Biochemist: The target is a phage protein, with this sequence: MLDLTAINANLYQIKMADGETLTLKRPTQALFESIIKIGELSKNSTDSKVMEQVMEIFCRILNRNTSNKSFTLGELQDDYDFTVALMVIGDYMKYYADEITAKVNFQVAQ

The starting minibinder is: MDEAIEYLKEKMEYSEDKLKEVKNEEDLDGEEKKIAVKILEKMVKILVFLFKLAIRFDGRDKKEEE

This is the structural model for those sequences.
Amino acid sequence: MLDLTAINANLYQIKMADGETLTLKRPTQALFESIIKIGELSKNSTDSKVMEQVMEIFCRILNRNTSNKSFTLGELQDDYDFTVALMVIGDYMKYYADEITAKVNFQVAQ
Amino acid sequence: MDEAIEYLKEKMEYSEDKLKEVKNEEDLDGEEKKIAVKILEKMVKILVFLFKLAIRFDGRDKKEEE
Repeated sequence: MLDLTAINANLYQIKMADGETLTLKRPTQALFESIIKIGELSKNSTDSKVMEQVMEIFCRILNRNTSNKSFTLGELQDDYDFTVALMVIGDYMKYYADEITAKVNFQVAQ
Repeated sequence: MDEAIEYLKEKMEYSEDKLKEVKNEEDLDGEEKKIAVKILEKMVKILVFLFKLAIRFDGRDKKEEE
């Protein structure tokens, strides 16, 4: 049975540096593909270009929030280290990948 | 940076293990298995890349600082 409340129920949550908790919607296909492309494009990109792309993706991820908040790249570059952006991107994508894997395993368990 | 490197390494290795588990699951529906494998392969690529970036930028910053 498709449960539309479940689609919005298991969303990724992140506690921001200011202590506020944001709930982030699943990545759109465009966002998902953009994150994948960073890995392919970095082989031919300068360090500064890669850093900017990572921070841009971080910004796009945070703008998936359900709190009607709007983040800018400059704001995030002022407030967050590049390493934080890497961790957030990795954790966000792993969370939603784990959701898919968990559903597969539940089919076996009854 | 060290915390990020360790974090991403753990997630990368965990994701690689999950990919192998899903590929080897013989009772899994063929279509759902195919979709899950594709997503996990992409996730592994992302995490490997993020891990390599963390190492690349950590070493560069430390060399320039020291």

Structural biologist: All structures and effects described here come from computation, not experiment.

Biochemist: What does A4V do to the binder?

Structural biologist: The modelled interface holds level, so the starting design remains the incumbent. In the binder's first helix, alanine touches target M87. The larger valine also reaches target T83, with no clear benefit.

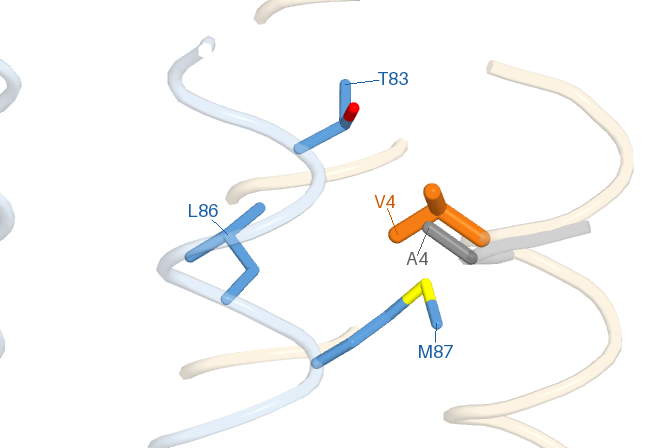
A4V beside target T83, L86 and M87, with the old side chain gray, the new one orange and target residues blue. These views use one predicted model apiece and draw its polar contacts as dashes; the text counts only contacts that most of the models share.

Biochemist: What about M1D+K11Y?

Structural biologist: The modelled interface improves, and this candidate becomes the incumbent. Binder K11 sits near target K94, pairing two positive charges. Tyrosine removes that repulsion, lies against target G90, D91 and K94, and hydrogen-bonds to D91. Binder Y14 also gains a hydrogen bond to target D98. M1D gives up a contact with target T83, so K11Y is the likelier contributor, though it is not tested alone.

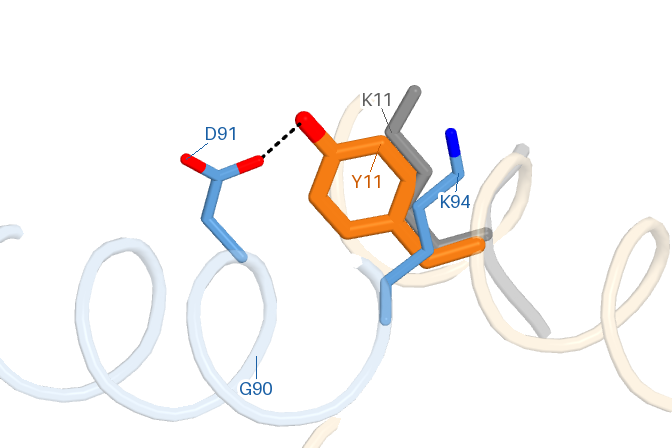
K11Y with target G90, D91 and K94.

Biochemist: How does Y14S+L40I+K62E fare?

Structural biologist: It is expected to reduce affinity. Binder Y14 rests on target K94 and hydrogen-bonds to D98, whereas the short serine only grazes K94, a plausible cost. In the second helix, L40I trades target A97 for T101, and binder M43 slips off target F32 and Y96. Position 62 makes no lasting contact either way.

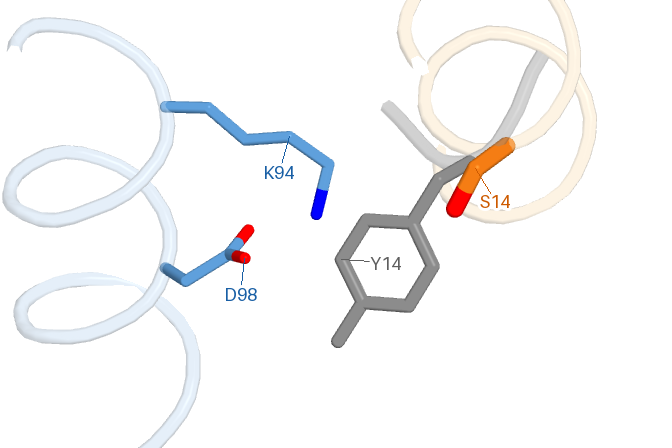
Y14S with target K94 and D98.

Biochemist: And Y14L+F49M+A54K?

Structural biologist: Here the modelled interface deteriorates. Leucine keeps the contact with target K94 but cannot hydrogen-bond to D98. Methionine covers target I35, I38 and G39 as the phenylalanine does, and the new lysine adds a hydrogen bond to target T83. Losing Y14 may outweigh that gain, but binder M43 again leaves target F32 and Y96, so the cause is uncertain.

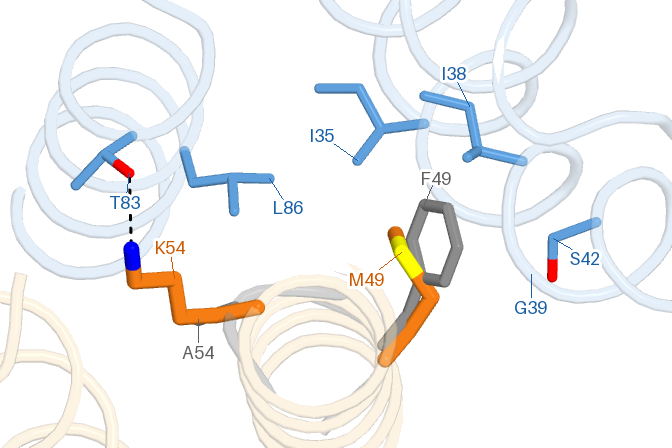
F49M and A54K with target I35, I38, G39, S42, T83 and L86.

Biochemist: What happens with K45E+K62S?

Structural biologist: Predicted affinity falls. Neither binder lysine has a steady partner, and the new glutamate merely brushes target I36, so direct contacts explain little. The effect may be indirect: binder F49 loses target I35, and binder M43 shifts from target F32 and Y96 toward K94.

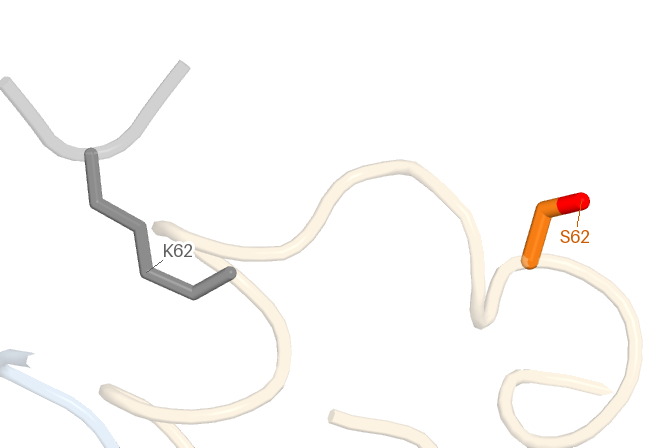
K62S, with the old binder laid onto the new pose and no target residue close enough to draw.

Biochemist: Does E25L+L53I+E65L change anything?

Structural biologist: The modelled interface is essentially unchanged, and the incumbent stays. Binder loop position 25 touches target V108 as either residue, and position 65 has no stable contact. Isoleucine at 53 keeps target V50 and L86 and adds F82, suggesting that this hydrophobic patch accepts either isomer.

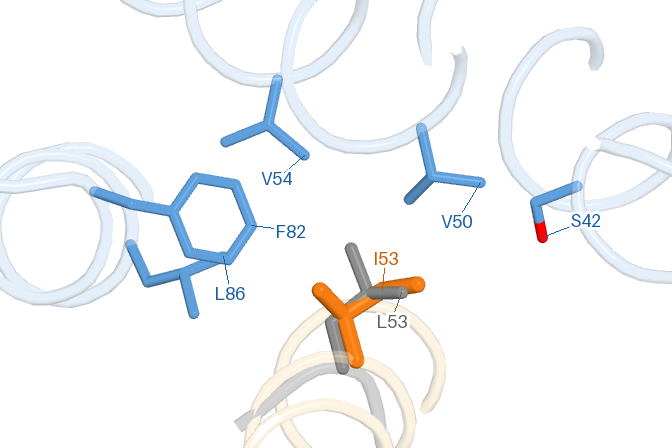
L53I with target S42, V50, V54, F82 and L86.

Biochemist: What about K42R alone?

Structural biologist: Expected affinity stays about the same, so the lysine remains. In the binder's second helix, it forms a salt bridge with target E33 and leans on I36. Arginine preserves both, adding a hydrogen bond to target Q29 and contact with F32. Either positive side chain seems adequate.

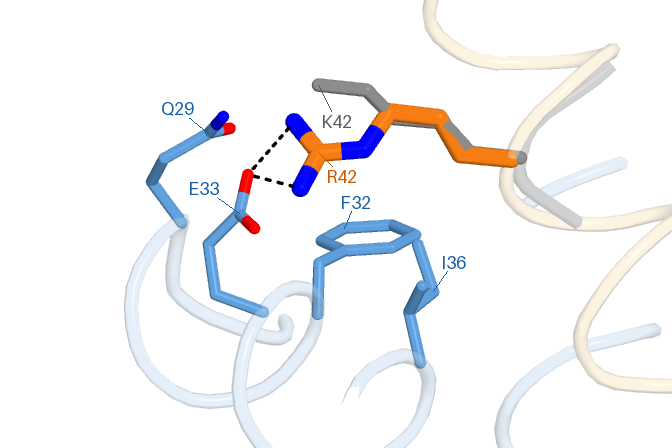
K42R with target Q29, F32, E33 and I36.

Biochemist: How does E3Q+L8D+F57R turn out?

Structural biologist: The modelled interface deteriorates sharply, and the binder can no longer be placed reliably. In the incumbent, binder E3 hardly reaches target M87, but L8 sits on target L86, and F57 on target D47, V50, M51 and F82. Putting charges into these largely hydrophobic sites is probably costly, although the replacements cannot be judged separately.

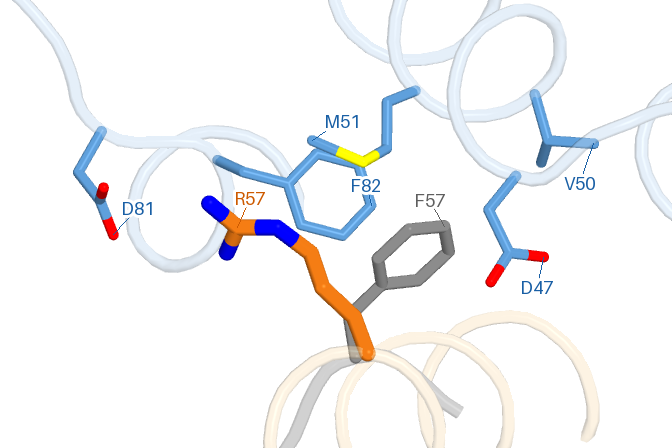
F57R with target D47, V50, M51, D81 and F82.

Biochemist: What comes of Y7T+K18R+F57H?

Structural biologist: This combination is expected to enhance affinity and takes over as the incumbent. Threonine keeps the contact with target M87. Binder K18 simply rests on target T101, while arginine hydrogen-bonds to its side chain and backbone and to target N105. Histidine retains a ring against target M51 and F82 but lets go of D47 and V50. The arginine's bonds could explain the gain, though no candidate isolates them.

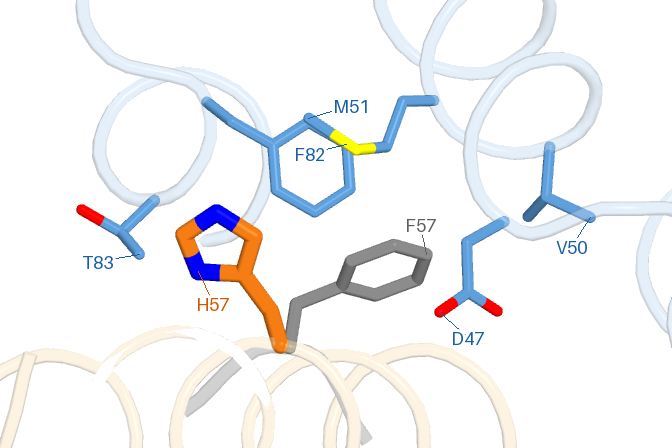
F57H with target D47, V50, M51, F82 and T83.

Biochemist: And E25N?

Structural biologist: It makes no appreciable difference to the modelled interface and is not kept. The glutamate touches target V108, while the shorter asparagine just skims target N105. This loop contact appears dispensable, though other contacts rearrange too.

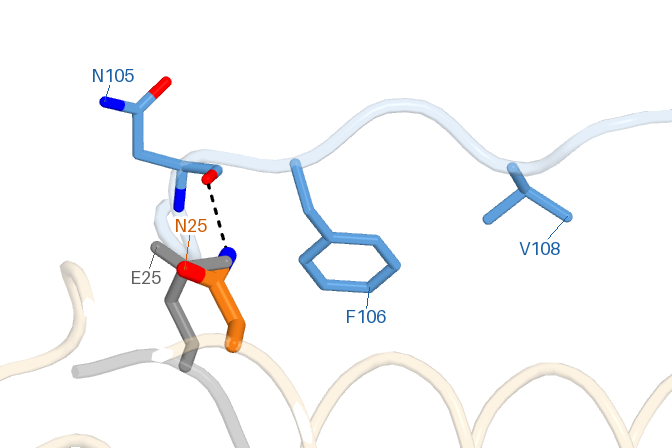
E25N with target N105, F106 and V108.

Biochemist: What does Y11F do?

Structural biologist: Predicted affinity holds steady, and the incumbent keeps its tyrosine. Phenylalanine lies on the same target residues, G90, D91 and K94, without the hydrogen bond to D91. That suggests an uncharged ring matters more here than the hydroxyl.

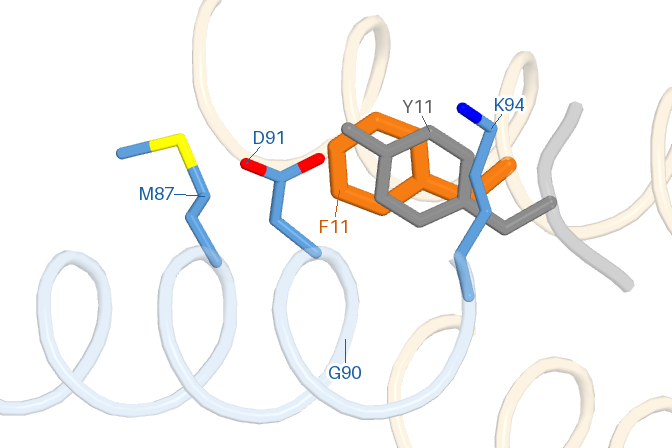
Y11F with target M87, G90, D91 and K94.

Biochemist: How about R18M+L28K+L53I?

Structural biologist: Together they are expected to reduce affinity. Methionine contacts target A97, D98 and T101 but loses the arginine's hydrogen bonds. In the binder's loop, L28K gives up a hydrophobic contact with target V104. Isoleucine at 53 keeps target V50 and F82 and adds L86. Since L53I appears in an earlier neutral candidate, the other two replacements are likelier causes.

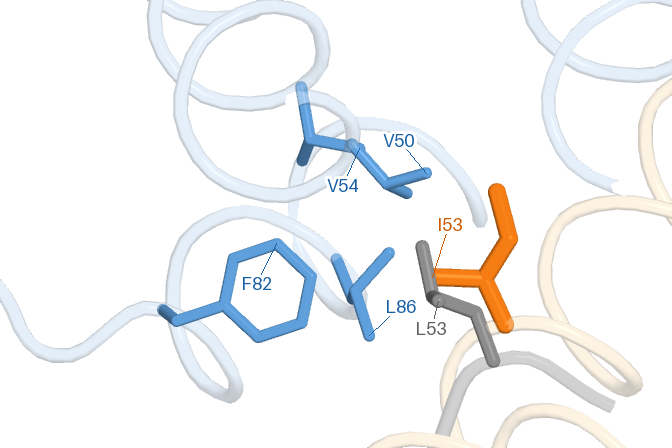
L53I with target V50, V54, F82 and L86.

Biochemist: What is the effect of E3V+R56K?

Structural biologist: The modelled interface neither improves nor deteriorates noticeably, so the incumbent stands. Binder position 3 stays at the fringe of target M87. Lysine at 56 preserves the arginine's salt bridge to target D47, so the positive charge seems to be what counts.

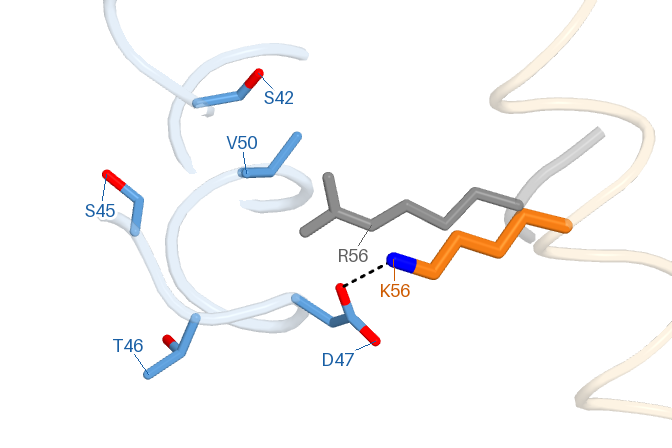
R56K with target S42, S45, T46, D47 and V50.

Biochemist: And L50Y+R60N?

Structural biologist: A large drop in affinity is predicted. Binder L50 nestles against target I89. Tyrosine also reaches target L86, but its bulk and hydroxyl may fit this hydrophobic site poorly, and binder I46 loses target F32 and M93. Meanwhile, R60N removes a salt bridge to target D47. Either replacement, or both, could be responsible.

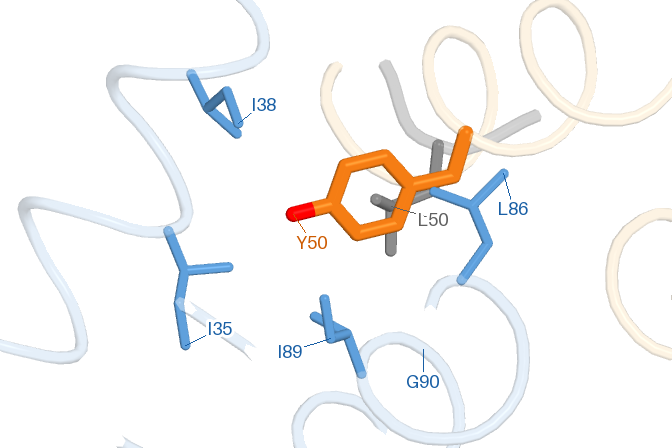
L50Y with target I35, I38, L86, I89 and G90.

Biochemist: What does M43I give?

Structural biologist: The modelled interface improves greatly, making this the new incumbent. In the binder's second helix, methionine lies on target K94 and A97. Isoleucine keeps A97 and settles among target F32, M93 and Y96. Being branched and less flexible, it may hold this hydrophobic pocket better than methionine, which drifts between candidates. Binder K45 also gains a salt bridge to target E40. As the only replacement, M43I earns the credit.

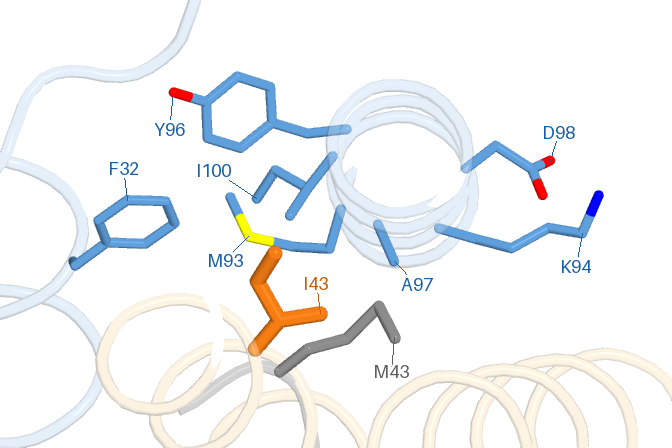
M43I with target F32, M93, K94, Y96, A97, D98 and I100.

Biochemist: How does I46Y+L50D+A54N do?

Structural biologist: It is expected to reduce affinity severely, and no dependable bound arrangement emerges. In the incumbent, binder I46 fits among target F32, I35, I36 and M93, L50 meets target I89, and A54 lightly touches target L86. Tyrosine may crowd the first site, and aspartate would bury a charge in the second, but their separate effects are unknown.

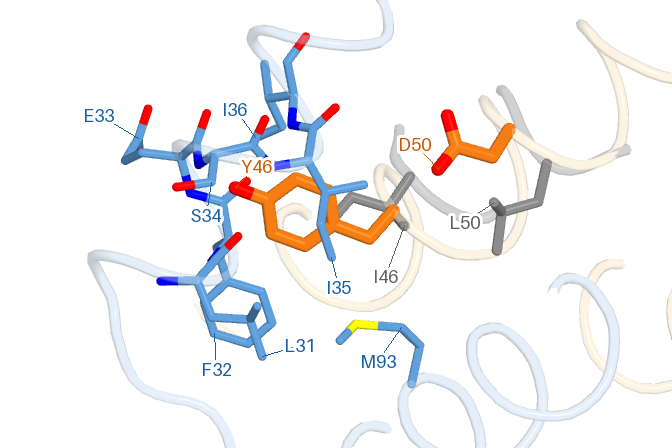
I46Y and L50D laid onto the earlier design's pose, with target residues including F32, I35, I36 and M93.

Biochemist: What about K42R on this incumbent?

Structural biologist: Again the modelled interface is about level, and the lysine stays. Both side chains hydrogen-bond to target Q29 and touch I36. Arginine loses the salt bridge to target E33 here, without an evident penalty.

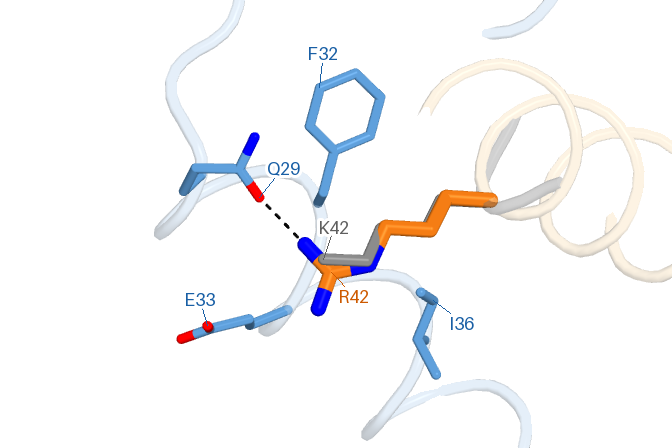
K42R with target Q29, F32, E33 and I36.

Biochemist: Which design is best overall?

Structural biologist: The one carrying M1D+Y7T+K11Y+K18R+M43I+F57H. Its modelled interface is confidently placed and far better than the starting one. Its sequence is: DDEAIETLKEYMEYSEDRLKEVKNEEDLDGEEKKIAVKILEKIVKILVFLFKLAIRHDGRDKKEEE

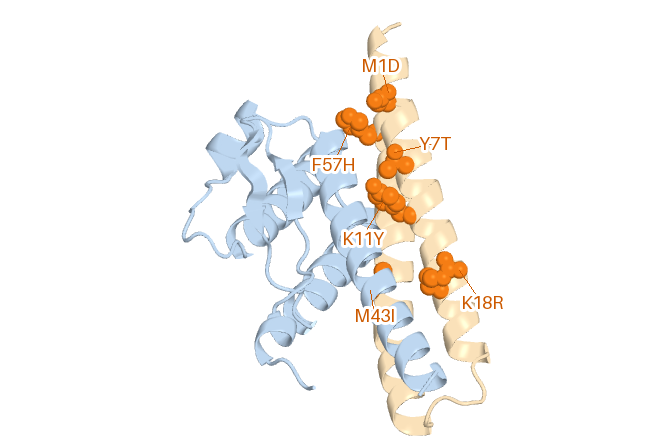
The whole final complex, with the target pale blue, the binder pale orange and side chains that differ from the start as orange spheres.

Biochemist: What does this target want from a binder?

Structural biologist: The predictions favor a hydrophobic face on the binder's second helix. The clearest preference is isoleucine at 43, against target F32, M93, Y96 and A97. Alongside it, I46, L47, F49, L50 and leucine or isoleucine at 53 cover the surface running from target I35 and I89 to V50, and a ring at 57 meets target M51 and F82. Positive side chains line the edge, with binder 42 near target E33, 45 near E40, and 56 and 60 near D47.

On the first helix, they favor an uncharged aromatic at 11 beside target K94, tyrosine at 14 toward target D98, and arginine at 18 toward target T101, whose hydrogen bonds do not persist in the final model. Binder L8 and L28 supply hydrophobic contacts with target L86 and V104, while positions 3, 4 and 25 seem tolerant.

The predictions argue against lysine facing target K94, charges at binder 8, 28, 50 or 57, and bulky tyrosines at 46 or 50. Those warnings come from combined replacements, so each is less certain than the preference for isoleucine at 43.